Substitutions in a minibinder against bacterial ribonuclease P protein

The target was the protein component of bacterial ribonuclease P, the enzyme that trims the 5′ leader from precursor tRNA. Its binding site spanned helices, strands and loops, with many lysines surrounding aromatic and aliphatic patches. Every statement about binding here rests on computation rather than experiment, as does every structure.

Target sequence: MVPKKQQGLSSGERIKSKKDFDELYSSGKILISSDQKIKAIYLIKENSEKAVKIAAVVSKKLGKAVWRNRVKRLIKEAYRLNKREIISSSINAGKNIKLIFSAYALSEKKNKKIGLNEIVPGVLEALSIIKKTL

Starting binder, 94 residues: EEEDYEDMDLEEIKEEAKELLEKLEKKEFTVKEVKIVLNYAADLSGDEKIQNAADFLLMDIAKIEDKLSEGDKEIIRKISIKLIKRAIELAEEE

Modelled complex:
Amino acid sequence: MVPKKQQGLSSGERIKSKKDFDELYSSGKILISSDQKIKAIYLIKENSEKAVKIAAVVSKKLGKAVWRNRVKRLIKEAYRLNKREIISSSINAGKNIKLIFSAYALSEKKNKKIGLNEIVPGVLEALSIIKKTL
Amino acid sequence: EEEDYEDMDLEEIKEEAKELLEKLEKKEFTVKEVKIVLNYAADLSGDEKIQNAADFLLMDIAKIEDKLSEGDKEIIRKISIKLIKRAIELAEEE
Repeated sequence: MVPKKQQGLSSGERIKSKKDFDELYSSGKILISSDQKIKAIYLIKENSEKAVKIAAVVSKKLGKAVWRNRVKRLIKEAYRLNKREIISSSINAGKNIKLIFSAYALSEKKNKKIGLNEIVPGVLEALSIIKKTL
Repeated sequence: EEEDYEDMDLEEIKEEAKELLEKLEKKEFTVKEVKIVLNYAADLSGDEKIQNAADFLLMDIAKIEDKLSEGDKEIIRKISIKLIKRAIELAEEE
């Protein structure tokens, strides 16, 4: 039994369903950060929901579970600390945004000790690019 | 009960990839299904060459998606088959 953890993102800020993942994989646009560390798949819709939802995906082949979970946490933390502008822009534009952030050219072999400094620039770049398309 | 699909079950993805591969081989596919296959190839492979090839093809498709000819779709089909087959092999490593 695991006690309730500190909330990083609310339930309404997370992509949880297979249907949403399938929609992003079939219809989303892809960008890769200039430092090659972060890939984002995103979909923007015009509807009454003015929300930004995210997920973080790290392929099992990139490293062991502890490393992968750390990278996922770093991605979500980078988003949480820097989400204000994209959320505000989504509301002002009347748009709903869904994003999957992924580790790109990263692996445990190449980046055994990885920290927020390696993740934040790619996440911010992706958010900036997506914001400009609103 | 909420399910967090974020942790993507590699065995489930591998099984779906095999089903989609059959569709691609039979030429019974949609562009949306090709995009799913390419994303699965990137997720399953753990190999930068396959990941790059799949992701760059996805970005190329996005640039011309509303102008894809039947010939373009055939080329994309053949490339996607090669990438997903290799990704499945790597996911089934020893």

In the starting model, the binder's acidic N-terminal loop formed salt bridges with target R14, K16, K72 and K76. Binder helix 2 lay against target Y25 and S26, while helix 3 met target I30, K39 and Y104. Each variant was made from the best design so far, called the working design, and compared with it.

The first variant combined L44→P with E93→N, and predicted binding worsened. Binder L44, in helix 2, had only grazed target K61, and binder E93, in the C-terminal loop, had no stable contact. Neither new residue could be placed reliably. Proline lacks a backbone NH and may have disturbed helix 2, but the substitutions were not tested separately. The starting binder remained the working design.

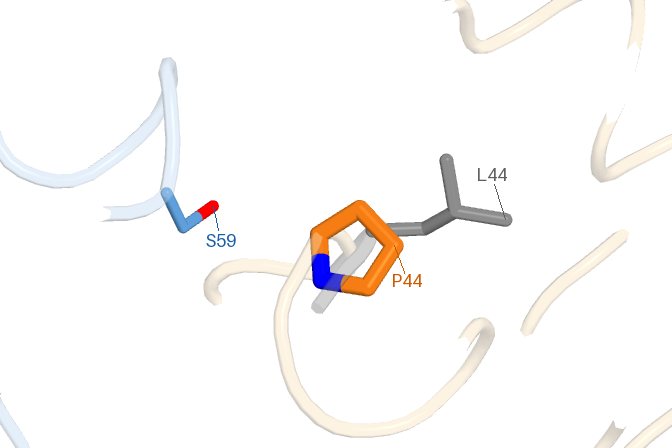
L44→P beside target S59, with the old side chain in gray, the new one in orange and the target's residues in blue. Dashes in these pictures mark polar contacts in a single prediction; the description keeps to bonds found in a majority of the models.

The binder was next modified through M8→L, and its predicted affinity held about steady. In the N-terminal loop, methionine had rested on target Y25, whereas leucine rested on target V57. Binder E2 lost its packing with target K16, and binder Y5 and E6 lost hydrogen bonds to the target backbone. Either hydrophobic side chain seemed able to find a partner here, and methionine was retained.

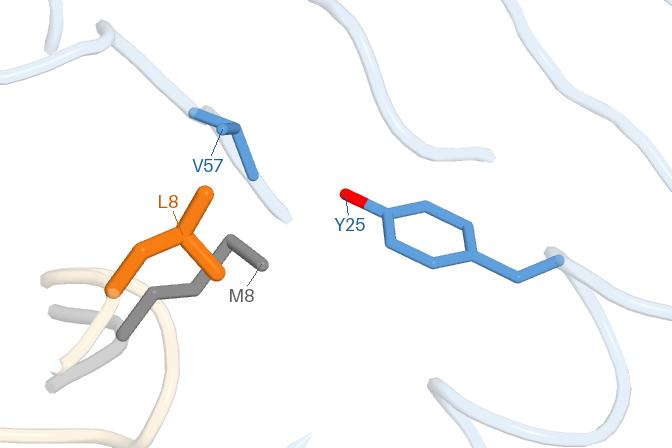
M8→L with target Y25 and V57.

Carrying Q51→Y, the binder formed a predicted interaction far weaker than that of the working design. Glutamine in helix 3 had lain against target Y104, and the new tyrosine's placement was uncertain. A rigid ring may have been too bulky here, though there were no dependable new contacts to confirm that. The substitution was dropped.

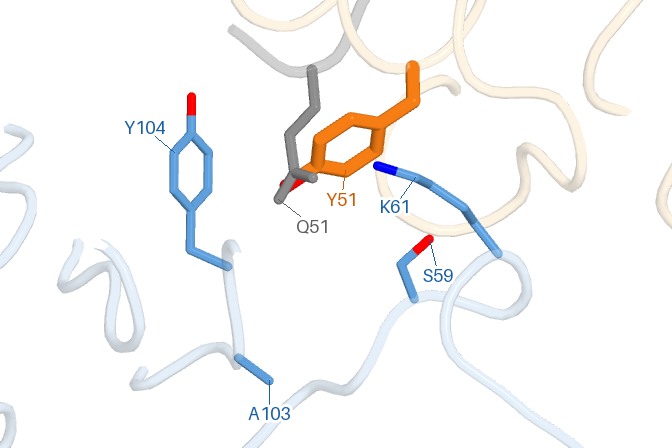
Q51→Y with target S59, K61, A103 and Y104.

Relative to the working design, L10→F made the predicted interaction stronger. Leucine in helix 1 had scarcely reached target K60, while phenylalanine settled against it. Lysine has a long hydrocarbon stem beneath its charge, and the broad ring probably covered that stem better. The gain came even though binder E2 and Y5 lost contacts with target K16, and binder E6 lost its packing with target A56. This variant became the working design.

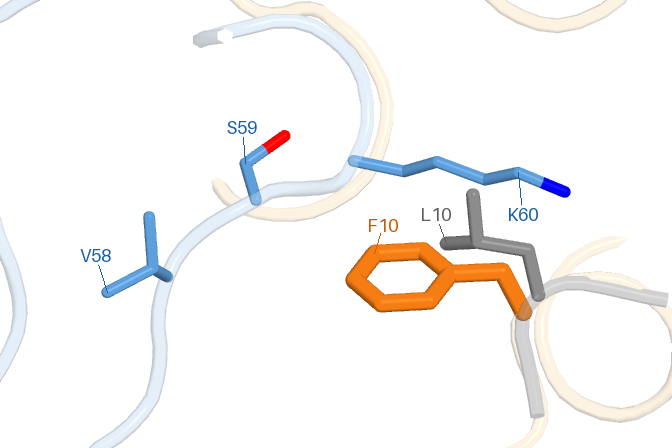
L10→F with target V58, S59 and K60.

When E2→H and G46→L were made together, predicted binding worsened. Binder E2 had brushed target R14, and histidine found no lasting partner. Binder G46, in the loop between helices 2 and 3, had lightly touched target S59, K61 and L62. Leucine there pressed against K61, and the backbone hydrogen bond between binder L90 and that lysine disappeared. A side chain may have crowded the turn, although position 2 could also have contributed. Neither substitution was kept.

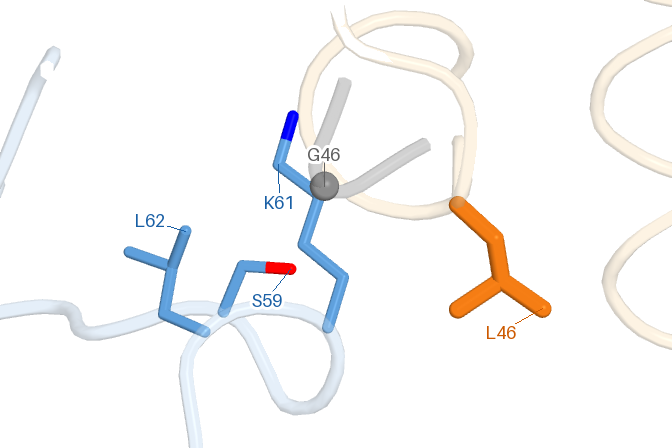
G46→L with target S59, K61 and L62.

The binder was altered through F10→E and G46→F, and its predicted affinity fell sharply. Glutamate preserved the packing with target K60 and added a salt bridge to it. The new phenylalanine lay against target K61, while binder M8 lost the contact it had with target V57 in the working design. Removing the ring at position 10, filling the glycine turn, or both could have been responsible. The variant was discarded.

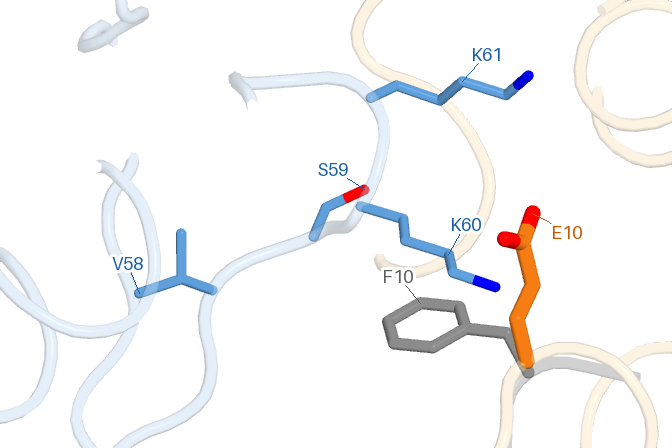
F10→E with target V58, S59, K60 and K61.

With F10→A and I36→L, the binder's modelled interaction was far weaker than the working design's. Alanine still touched target K60, but had much less surface to offer. In helix 2, isoleucine had spanned target Y25 and S26, whereas leucine reached only Y25. Binder M8, K32 and D43 also lost packing, although binder D4, Y5 and Y40 gained polar contacts. Loss of the ring was again a plausible cause, but could not be separated from the other substitution. Binder F10 and I36 stayed.

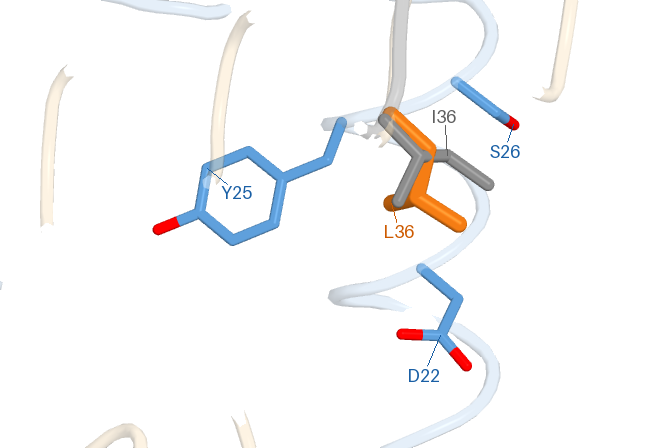
I36→L with target D22, Y25 and S26.

Compared with the working design, D55→N strengthened the predicted interaction. Aspartate in helix 3 had formed a salt bridge with target K39 and lain against both it and target Y104. Asparagine kept the packing with K39, hydrogen-bonded to it, and met target I32 in place of Y104. A neutral amide is easier to bury than a carboxylate, which may have suited this partly hydrophobic strand surface. Binder D4 also regained its salt bridge with target R14, and binder Y5 its backbone hydrogen bond with target K16. The substitution joined the working design.

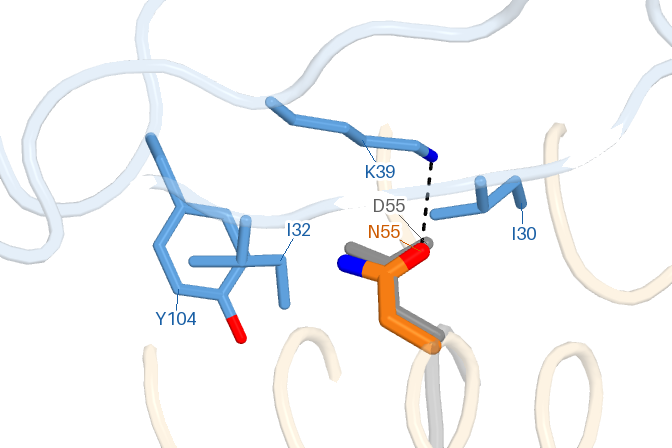
D55→N with target I30, I32, K39 and Y104.

The next substitution was D43→I, and predicted binding declined. Aspartate in helix 2 had hydrogen-bonded to target Y25. Isoleucine maintained the packing with that ring and the backbone hydrogen bond to target S59, but could not bond to the tyrosine, a likely reason for the decline. Binder Y5 also lost its bond to target K16, and binder E48 its contact with target A105. Aspartate was retained.

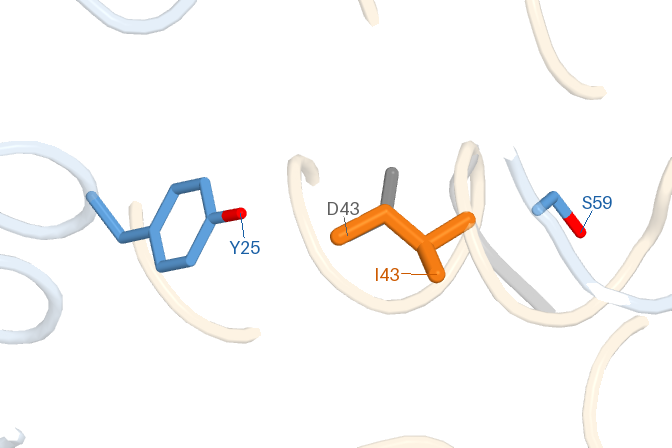
D43→I with target Y25 and S59.

Modified through K32→T, the binder showed a large fall in predicted affinity. Both side chains, in helix 2, touched target S26, but with threonine binder K35 came away from S26 and binder I36 from target Y25. Threonine is short, branched near the backbone and less favorable in helices, so it may have changed how this helix sat. The working design was unchanged.

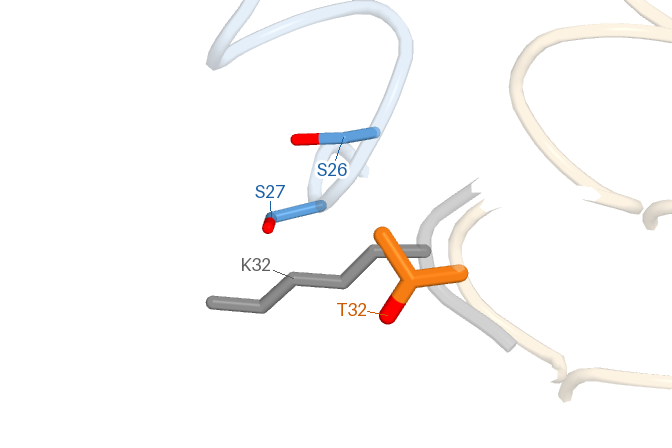
K32→T with target S26 and S27.

Bearing K35→L, the binder made a computed interaction much weaker than that of the working design. Lysine in helix 2 had leaned on target S26, while leucine only skimmed target Y25 and S26. Binder I36 and Y40 gained contacts around target F21 and D22, but binder F10 lost target K60 and K61, and binder Y5 lost target S17. This suggested that the binder had shifted, giving up useful packing elsewhere. The variant was set aside.

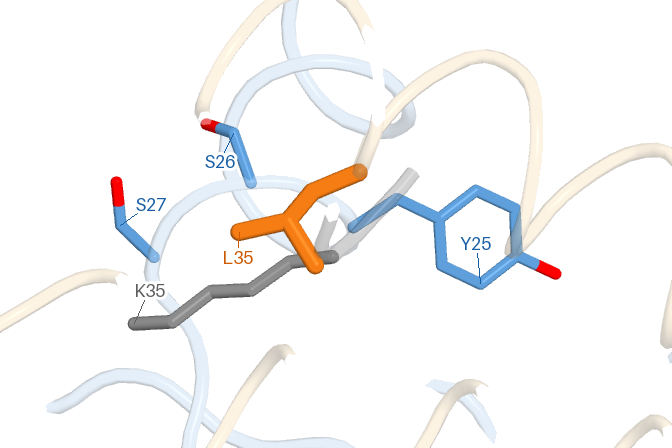
K35→L with target Y25, S26 and S27.

Against the working design, N39→H together with A62→Q made the predicted interaction stronger. In helix 2, histidine kept the asparagine's packing with target Y25 and its hydrogen bond to target K39, gave up a bond to the Y25 backbone, and reached target I41. In helix 3, alanine had made no stable contact, whereas glutamine lay against target K29 and hydrogen-bonded to the backbone of target I30. Binder N55 and M59 gained packing with target I30 and I32 respectively, while binder E48 lost target A105. Fuller coverage of the target's strands probably helped, though neither substitution could be credited alone. Both entered the working design.

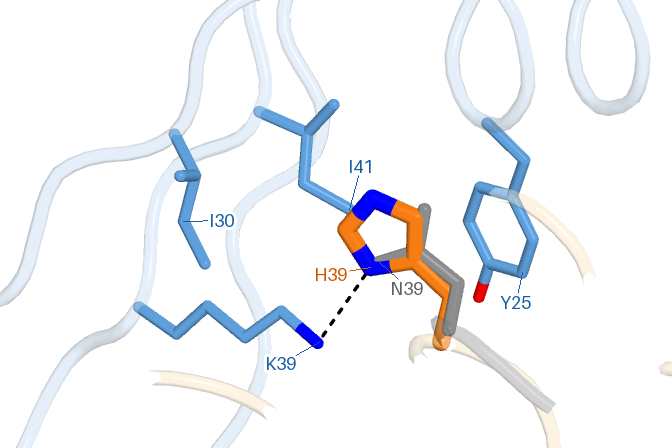
N39→H with target Y25, I30, K39 and I41.

With K32→R, predicted binding stayed about the same. Arginine kept the packing with target S26 and added hydrogen bonds to target S26 and S27. Such bonds compete with water, which may explain why they brought no clear gain. Lysine stayed in the working design.

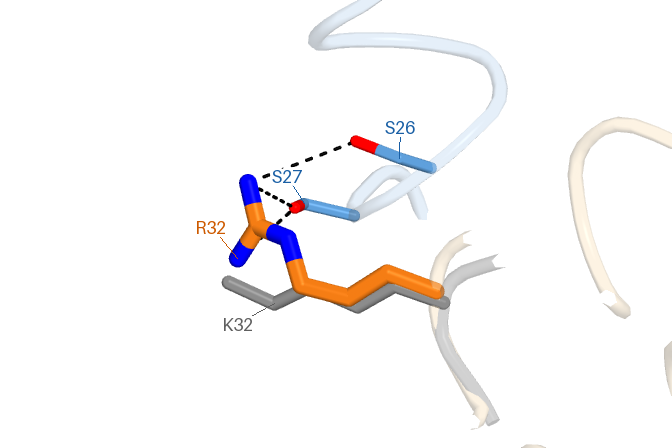
K32→R with target S26 and S27.

The binder was then changed through A42→S, and its expected affinity held roughly level. Alanine and serine at this helix 2 position both made only glancing contact with target K39. The added hydroxyl found no hydrogen-bond partner on the target, and the substitution was not carried forward.

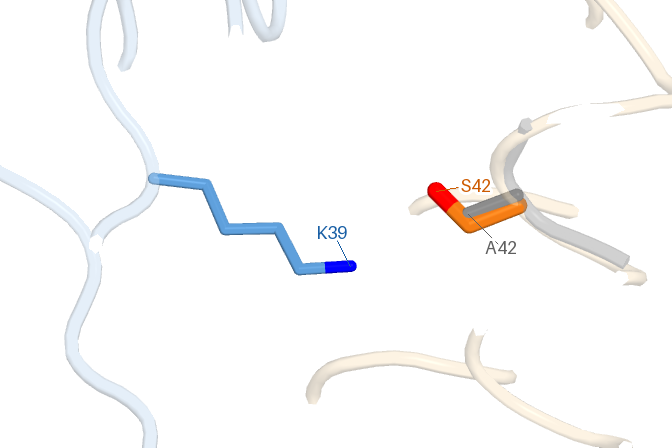
A42→S with target K39.

Carrying N55→Y, the binder formed a weaker predicted interaction than the working design did. Tyrosine covered target I30, I32 and K39, as asparagine had, and also reached target Y104. However, the hydrogen bonds to target K39 from both this position and binder H39 were lost. The extra packing apparently did not compensate, and asparagine was kept.

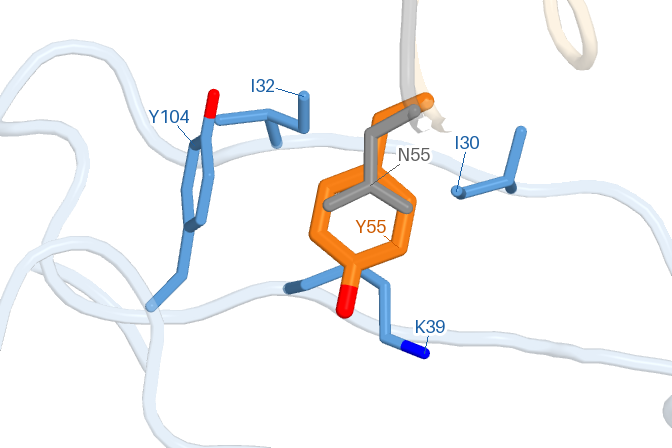
N55→Y with target I30, I32, K39 and Y104.

Relative to the working design, I36→V left the predicted interaction neither clearly stronger nor weaker. Valine touched target Y25 and S26 just as isoleucine had. The two branch at the same carbon, unlike the leucine tried earlier, so shape may have mattered more for these contacts than size. Isoleucine remained.

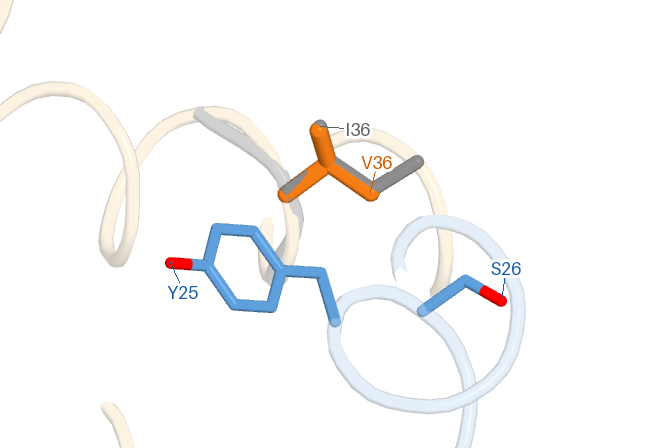
I36→V with target Y25 and S26.

The best design overall carried L10→F, N39→H, D55→N and A62→Q. It was predicted to bind far better than the starting binder, and its interface was modelled with confidence.

Final binder: EEEDYEDMDFEEIKEEAKELLEKLEKKEFTVKEVKIVLHYAADLSGDEKIQNAANFLLMDIQKIEDKLSEGDKEIIRKISIKLIKRAIELAEEE

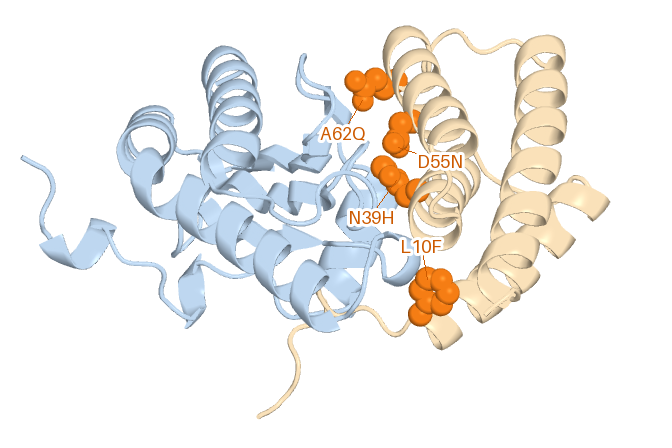
The final complex, with the target in pale blue, the binder in pale orange and the side chains that differ from the start as orange spheres.

The predictions favored an aromatic ring at binder position 10 against target K60 and K61, and a small neutral amide at 55 that bonded to target K39 beside I30 and I32. They also favored binder H39 and Q62, as a pair, reaching onto the target's strands. Around target Y25 and S26, binder helix 2 did best with a hydrogen-bonding aspartate at 43, isoleucine or valine at 36, lysine or arginine at 32, and lysine at 35, although that lysine's contact was absent from the final model. Binder D4, E6 and D7 paired with the target's basic residues but were never varied.

The predictions disfavored tyrosine at binder positions 51 and 55, threonine at 32, leucine at 35 and isoleucine at 43. Proline at 44, bulk at 46 and removal of the ring at 10 were also suspect, though each was tried only alongside another substitution. Even on this lysine-rich target, an added salt bridge or hydrogen bond did not guarantee better predicted binding.